# Side-chain swaps in a nanobody against a BON domain-containing protein

The target was a BON domain-containing protein from Rhodobacterales, possibly a single domain of it. The binding site spanned a helix, a neighbouring strand and nearby loops.

Target sequence: MPRNVWHRLREAEAVTVTRRLPVQFDLEARTEVATTGPVSLTRVAHQVRQDMWRGLQGVRGFSPAVRVELRTGGVCIIAGGRIDGAAPTEATLHRLQRLLESRAHQGRWLRHAALDPSARERGCACT

Starting nanobody sequence: QVQLVESGGGLVQPGGSLRLSCAASGFTISDYTMIWVRQAPGKGPEWIAYIYKNAILYRDDSTKGRFTISRDNAKNTLYLQMTSLKPEDTALYYCARPKVGGGLIDYRGPGTQVTVSS

Here is the predicted structure of the unmutated complex.
Amino acid sequence: MPRNVWHRLREAEAVTVTRRLPVQFDLEARTEVATTGPVSLTRVAHQVRQDMWRGLQGVRGFSPAVRVELRTGGVCIIAGGRIDGAAPTEATLHRLQRLLESRAHQGRWLRHAALDPSARERGCACT
Amino acid sequence: QVQLVESGGGLVQPGGSLRLSCAASGFTISDYTMIWVRQAPGKGPEWIAYIYKNAILYRDDSTKGRFTISRDNAKNTLYLQMTSLKPEDTALYYCARPKVGGGLIDYRGPGTQVTVSS
């Protein structure tokens, strides 16, 4: 954790990655995404965290958190986090919702989290 | 023909709980951003929480951790669950639908009064 400056909380069928403890979702958006094969819940969480951080740059007092829960046939992604101080706007809420509902982002998250190495490569880029 | 009607307010002791409801008609609430707002006597309106599709945003103020927004799409109804109520939570509470793009209220209800008194 010190090298990542992130806290990881692992449960039997869920993982949460959070900047701060305790985990708190003042901002929260949810989506369920179907999977075609097994995925690392931790890798999904970090993929989502990276895109959320990039998409929400400039939100003061924002401490991100992502929770990924295993579901039959997929995962449930809960993204957002704690906000201290100046409140974000409605635009911030809409940006997070749009990120989570984006099929393109969802595909990249799951591909990069796939436990089958051939699925992560999207076909072999042999050298 | 958009209508929002709040209910569930009343007089409650400090530390108590209330669940406010906002019944909507004339539109489908799951298609819009919805807001709970309160206004205490002599003060300006103060938003509490936004909900849009599967996303929620809470204001970082004294209500933090005590109030929960939710929605029942089948009943076309918005809720505000209030716990650990304090005298400073005394206010008129109303739900609202902002204009597309945010910032301005398109529609609001008449509100329901919450009074927290020891």

Numbering is sequential along each chain, not by an antibody scheme. The target's helix presented Thr89, Glu90, Leu93, His94, Gln97 and Glu101, with Pro88 in the preceding loop, and its strand contributed Asp26 to Arg30.

None of these nanobodies was made or assayed; all structures and binding effects were predicted. Each variant was built from and compared with the baseline, the best design up to that point.

## Thr33Tyr, Asn54Thr and Gly101Ser

Together, Thr33Tyr, Asn54Thr and Gly101Ser scored below the baseline. In the nanobody's first binding loop, CDR1, Thr33 had hydrogen-bonded to target Glu90 and His94. Asn54 in CDR2 had bonded through its backbone to target Arg30 and Gln97, while Gly101 in CDR3 had only grazed the helix. The variant could not be placed reliably, and no single swap could be blamed.

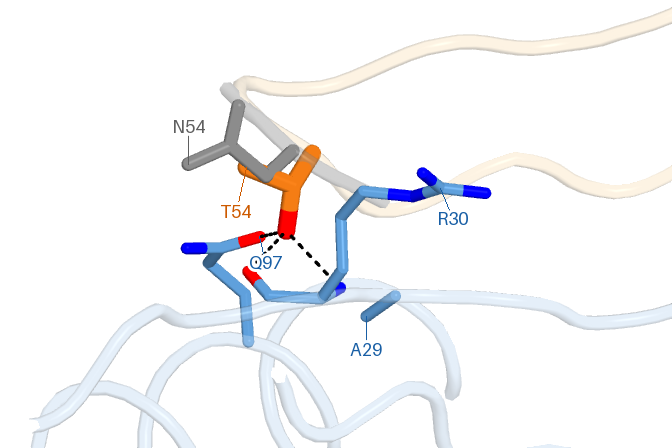
Asn54Thr is shown near target Ala29, Arg30 and Gln97, with the old side chain gray, the new one orange and target residues blue. Throughout, dashed lines are the polar contacts of just the one model drawn; the discussion ignores those that don't recur across predictions.

## Tyr52Ile

Tyr52Ile in CDR2 was predicted to weaken binding greatly. The tyrosine had rested against Leu93, His94 and Gln97 on the target helix, and no dependable complex emerged without it. Isoleucine is hydrophobic but short and branched, so it probably could not cover the surface that the flat ring had spanned.

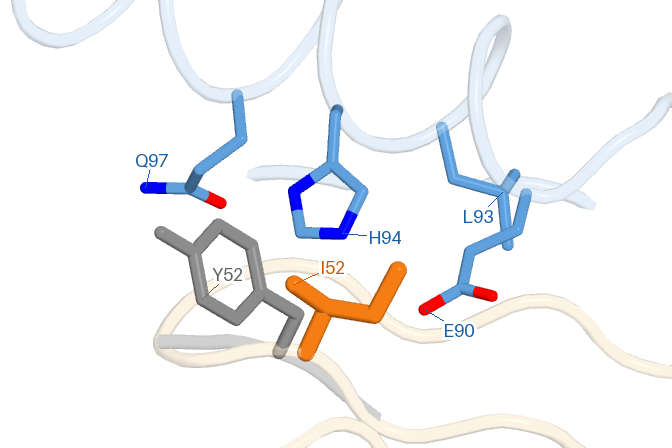
Tyr52Ile is shown with target Glu90, Leu93, His94 and Gln97.

## Thr33Arg, Tyr52Met and Asn54Phe

The variant carrying Thr33Arg, Tyr52Met and Asn54Phe ranked lower than the baseline. It removed the ring lying on the target helix and put bulky side chains at two compact polar positions. Crowding or lost packing may have been responsible, but its position on the target was too uncertain to tell.

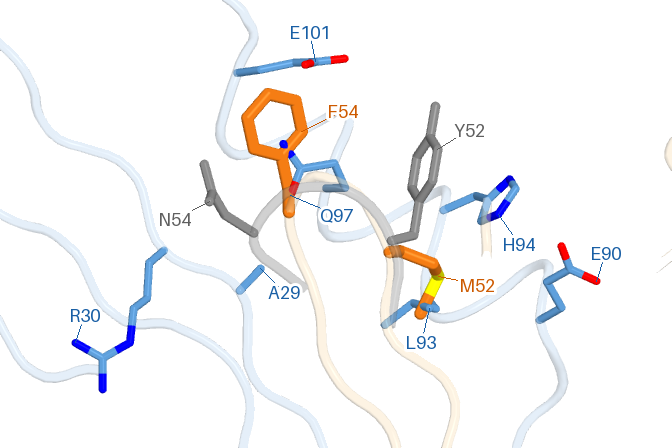
Asn54Phe and Tyr52Met are overlaid on the earlier pose, near target Arg30, Leu93, His94 and Gln97.

## Ile51Thr, Leu57Asp and Gly103Ser

With Ile51Thr, Leu57Asp and Gly103Ser, the nanobody was expected to be a much weaker binder. Its Ile51 and Gly103 had made only glancing contact, whereas Leu57 in CDR2 had nestled against target Leu27 and Pro88. A charge in that hydrophobic patch was a plausible cause, although the swap was not isolated and the new contacts were unresolved.

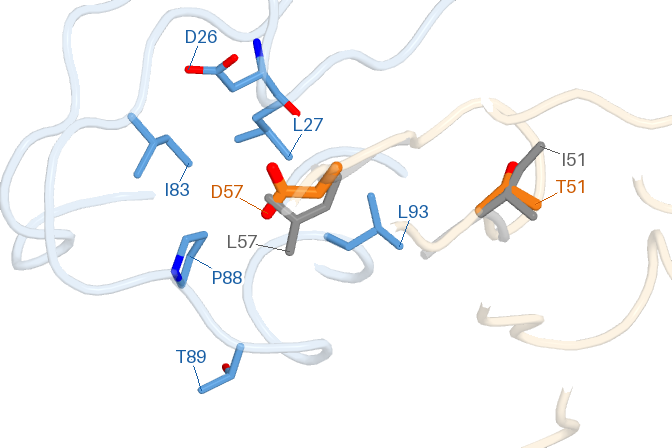
Leu57Asp and Ile51Thr are overlaid on the earlier pose, near target Leu27, Pro88 and Leu93.

## Asn54Ser

Asn54Ser scored about level with the baseline and was not kept. The serine side chain hydrogen-bonded to target Gln97 and to the backbone of target Arg30, the latter replacing a bond between backbones. Packing elsewhere was partly gained and partly lost, so the small polar substitute seemed an even trade.

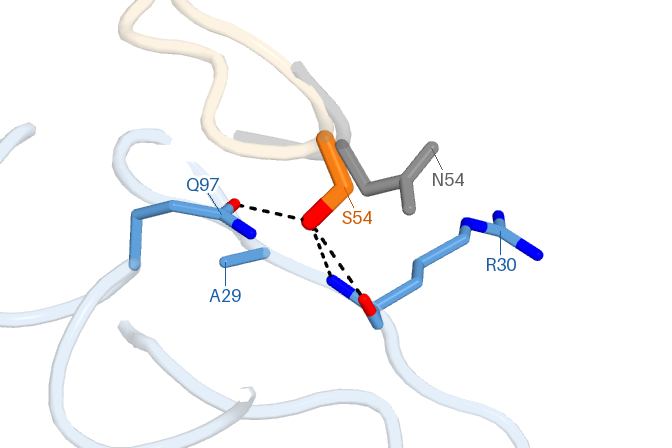
Asn54Ser is shown beside target Ala29, Arg30 and Gln97.

## Tyr50Trp

Tyr50Trp was predicted to strengthen binding and became the baseline. At this CDR2 position, both rings leaned on target Glu90. In the framework, Lys64 gained contact with target Gln24 but lost a hydrogen bond to target Ile83. The broader indole ring may have covered more surface, though the contacts did not clearly explain the gain.

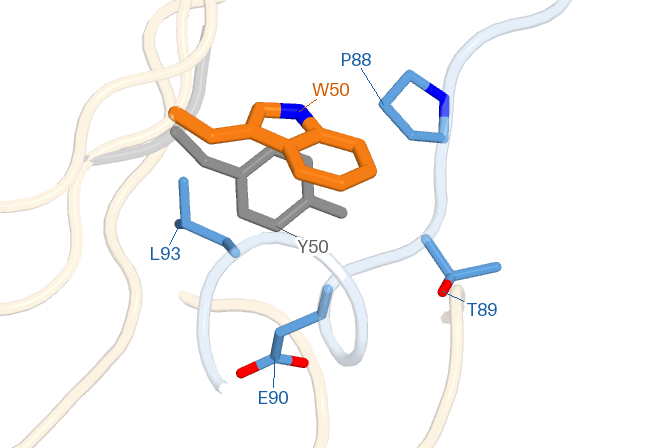
Tyr50Trp is shown with target Pro88, Thr89, Glu90 and Leu93.

## Trp50Tyr, Pro98Leu and Gly102Thr

Combining Trp50Tyr, Pro98Leu and Gly102Thr left predicted binding about unchanged, so the baseline stayed. The restored tyrosine only brushed target Leu93. In CDR3, Leu98 settled against target Glu90, which proline had scarcely reached, while Thr102 found no stable partner. The two CDR3 swaps together apparently offset the loss of tryptophan.

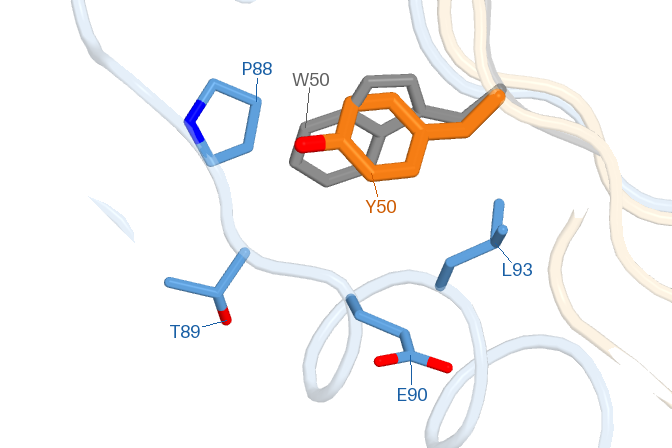
Trp50Tyr is shown with target Pro88, Thr89, Glu90 and Leu93.

## Thr33Pro, Tyr52His and Asn54Asp

Thr33Pro, Tyr52His and Asn54Asp together scored far below the baseline. Proline removed the hydroxyl suited to bonding with target Glu90 and His94, and histidine offered the helix a smaller, more polar ring. Aspartate added a charge where asparagine had made backbone hydrogen bonds. Any of these could have mattered, and no trustworthy arrangement was found.

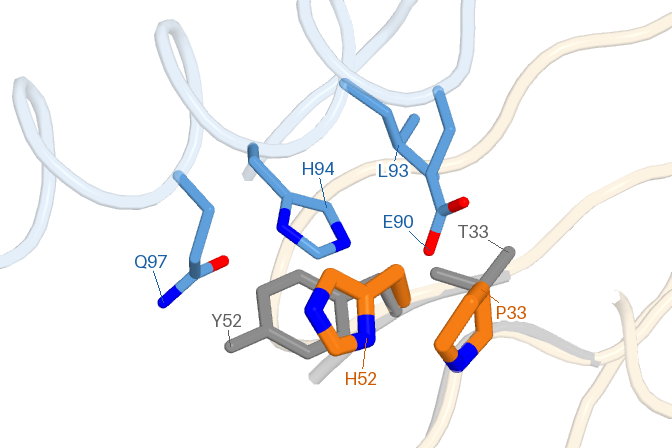
Tyr52His and Thr33Pro are overlaid on the earlier pose, near target Glu90, Leu93, His94 and Gln97.

## Lys53Gly

The Lys53Gly variant was predicted to bind far worse. This CDR2 lysine had lain along target Gln97 and formed a salt bridge with target Glu101. Glycine could supply neither contact, and the modelled complex became unreliable. This particular baseline may have depended on those contacts, or tolerated a more flexible loop poorly.

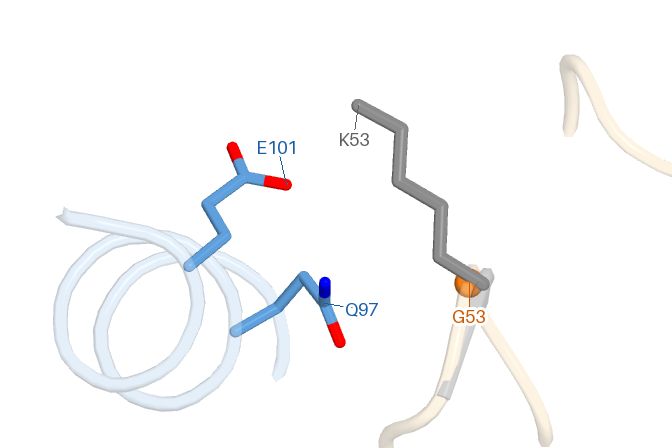
Lys53Gly is overlaid on the earlier pose, near target Gln97 and Glu101.

## Asn54Gln, Ala55Thr and Ile56Asn

The adjacent swaps Asn54Gln, Ala55Thr and Ile56Asn ranked far lower than the baseline. Nanobody Asn54 and Ile56 had paired backbone to backbone with target Arg30 and Glu28, and the alanine between them had tucked against target Ala29 and Leu93. Backbone pairing depends on local shape, which the new side chains may have disturbed, but no secure placement was available to check this.

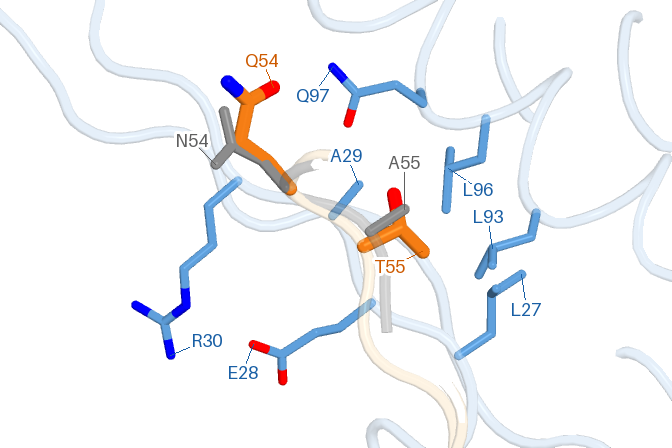
Ala55Thr and Asn54Gln are overlaid on the earlier pose, near target Ala29, Arg30, Leu93 and Gln97.

## Ala55Val

On its own, Ala55Val was predicted to weaken binding. Valine kept the packing with target Ala29 and Leu93 and also pressed on Gln97, but nanobody positions 54 and 55 both lost their backbone hydrogen bonds to that glutamine. The nanobody's Lys53 salt bridge also disappeared, although its Asn54 gained other hydrogen bonds. The extra bulk probably nudged the loop out of place.

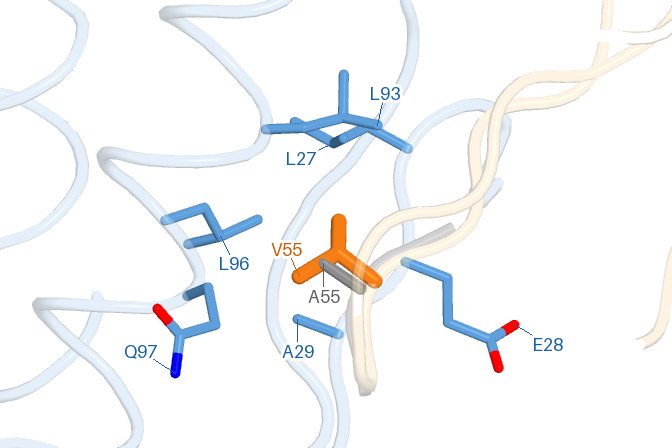
Ala55Val is shown among target Leu27, Ala29, Leu93, Leu96 and Gln97.

## Pro98Leu, Gly102Thr and Gly103Asp

The CDR3 swaps Pro98Leu, Gly102Thr and Gly103Asp scored far above the baseline, and all were carried forward. Leu98 again lay against target Glu90, while Thr102 hardly touched it. Where glycine had made no lasting contact, Asp103 met target Thr89 and hydrogen-bonded to the backbone of target Glu90. Nanobody Gly101 gained a backbone bond to the same glutamate, while nanobody Lys53 lost its salt bridge.

The first turn of a helix exposes backbone NH groups, which suit a carboxylate. That could explain why aspartate fitted so near an acidic target residue, although its share of the gain was not isolated.

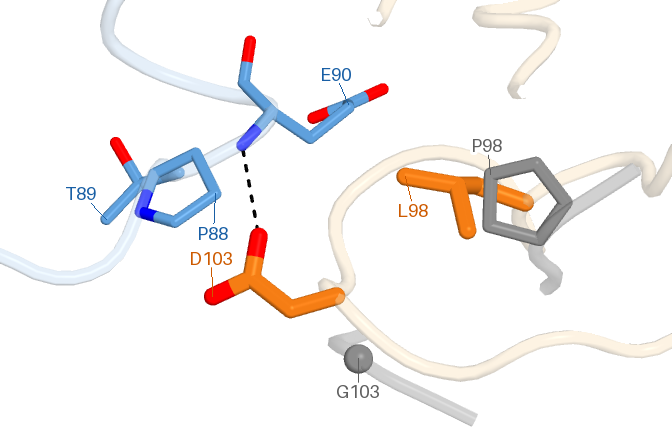
Gly103Asp and Pro98Leu are shown with target Pro88, Thr89 and Glu90.

## Trp50Tyr, Asn54Ser and Leu98Asp

A much weaker binder was expected from Trp50Tyr, Asn54Ser and Leu98Asp. Tyrosine gave up tryptophan's packing on target Thr89 and Glu90, and serine made the same bonds as in its earlier, neutral appearance. Nanobody Asp98 replaced a hydrophobic contact with a negative charge close to target Glu90. Repulsion was therefore a likely contributor, perhaps compounded by the lost packing.

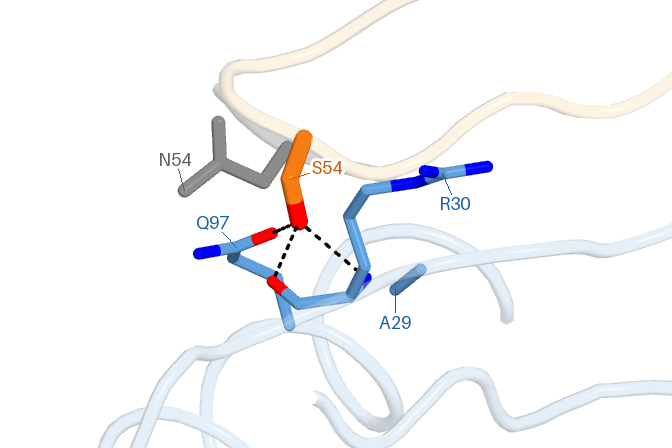
Asn54Ser is shown with target Ala29, Arg30 and Gln97.

## Thr33Phe, Trp50His and Ala55Thr

The set of Thr33Phe, Trp50His and Ala55Thr ranked far lower than the baseline. Phenylalanine could not reproduce threonine's hydrogen bond to target His94, and histidine shrank the ring facing target Thr89 and Glu90. Nanobody Thr55, branched like valine, may have crowded the alanine's niche. These remained inferences, since the variant had no convincing binding geometry.

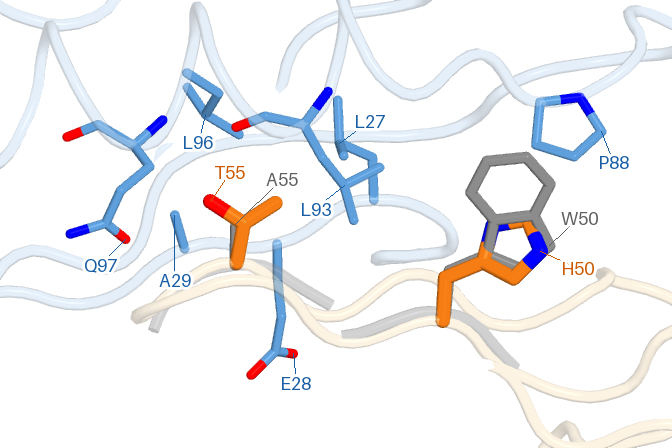
Ala55Thr and Trp50His are overlaid on the earlier pose, near target Ala29, Pro88, Leu93 and Gln97.

## Trp50Tyr, Lys53Gly and Val100Arg

With Trp50Tyr, Lys53Gly and Val100Arg, the nanobody was predicted to bind better, and this variant became the baseline. Its Tyr50 kept contact with target Thr89, and Gly53 only skimmed target Gln97. Arg100 in CDR3, like valine before it, merely grazed target Glu90, with no salt bridge. Nanobody Leu57 shifted from target Pro88 to Thr89, and nanobody Asp103 added packing on that proline and a hydrogen bond to that threonine's backbone.

Lys53Gly had been very costly alone. It may have been tolerated here because the lysine's salt bridge was already gone and CDR3 now held the helix. The contacts did not reveal which swap produced the gain.

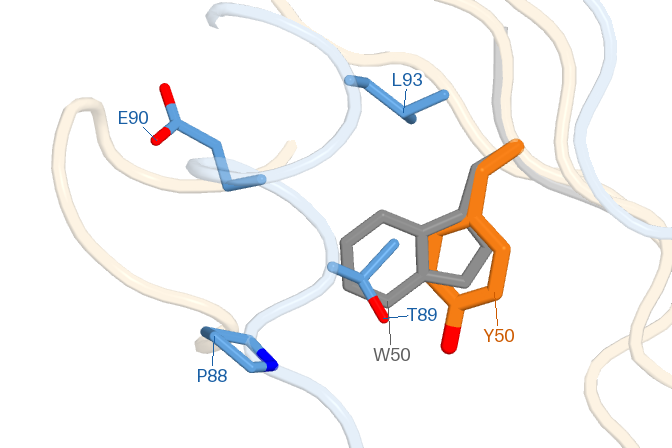
Trp50Tyr is shown beside target Pro88, Thr89, Glu90 and Leu93.

## Thr33Lys, Gly101Tyr and Asp103Tyr

Introducing Thr33Lys, Gly101Tyr and Asp103Tyr was predicted to weaken binding sharply. All three nanobody positions had supplied hydrogen bonds: Thr33 to target His94, Gly101 to target Glu90, and Asp103 to the backbone at the start of the helix. No credible complex resulted, perhaps because the carboxylate was gone and the larger side chains obstructed a close approach.

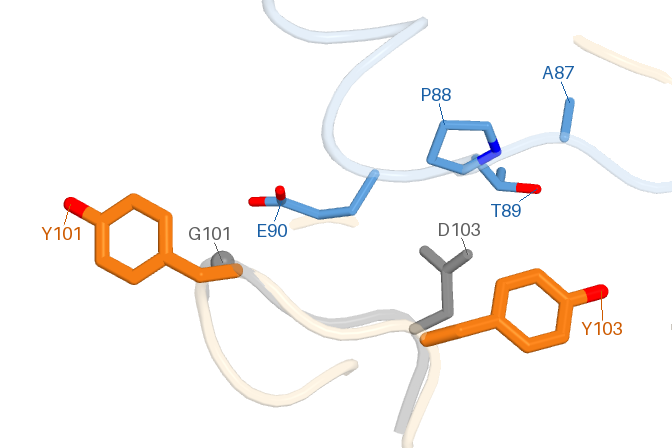
Asp103Tyr and Gly101Tyr are overlaid on the earlier pose, near target Ala87, Pro88, Thr89 and Glu90.

## The best design and what the target favored

The best design ranked far higher than the start. It carried Lys53Gly, Pro98Leu, Val100Arg, Gly102Thr and Gly103Asp, with position 50 back at tyrosine, and its interface was modelled with confidence.

Final nanobody sequence: QVQLVESGGGLVQPGGSLRLSCAASGFTISDYTMIWVRQAPGKGPEWIAYIYGNAILYRDDSTKGRFTISRDNAKNTLYLQMTSLKPEDTALYYCARLKRGTDLIDYRGPGTQVTVSS

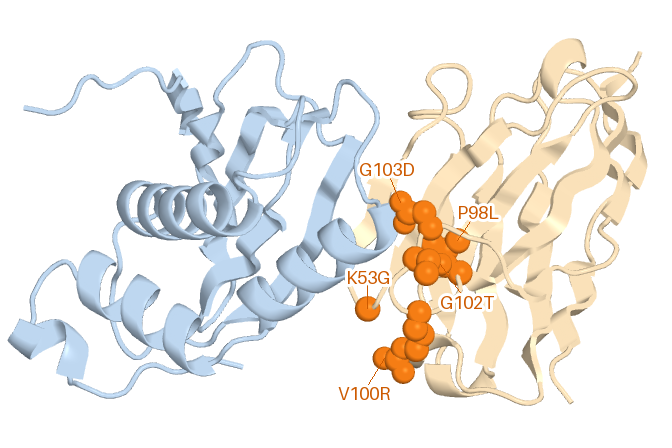
The whole final complex is shown with the target pale blue, the nanobody pale orange and side chains that differ from the start as orange spheres.

Along the target helix, the predictions favored a nanobody with a broad aromatic Tyr52, a small polar Thr33 and tyrosine or tryptophan at position 50. At the start of that helix, they favored a CDR3 combining hydrophobic Leu98, Gly101 bonding through its backbone, and Asp103 accepting hydrogen bonds from the target backbone.

Beside the strand, the preferred nanobody models kept a compact Ala55, a hydrophobic Leu57 and a small polar residue at position 54. Their Ile56 and Tyr58 paired with the backbone of target Glu28 and Asp26, and framework Lys64 formed a salt bridge with that aspartate.

The predictions argued against isoleucine at nanobody position 52, extra bulk at 55, and removing Lys53 while it still bridged to target Glu101. Less directly, because the swaps came in groups, they also disfavored negative charge at 57 or 98, proline or large residues at 33, and bulky rings at 101 and 103.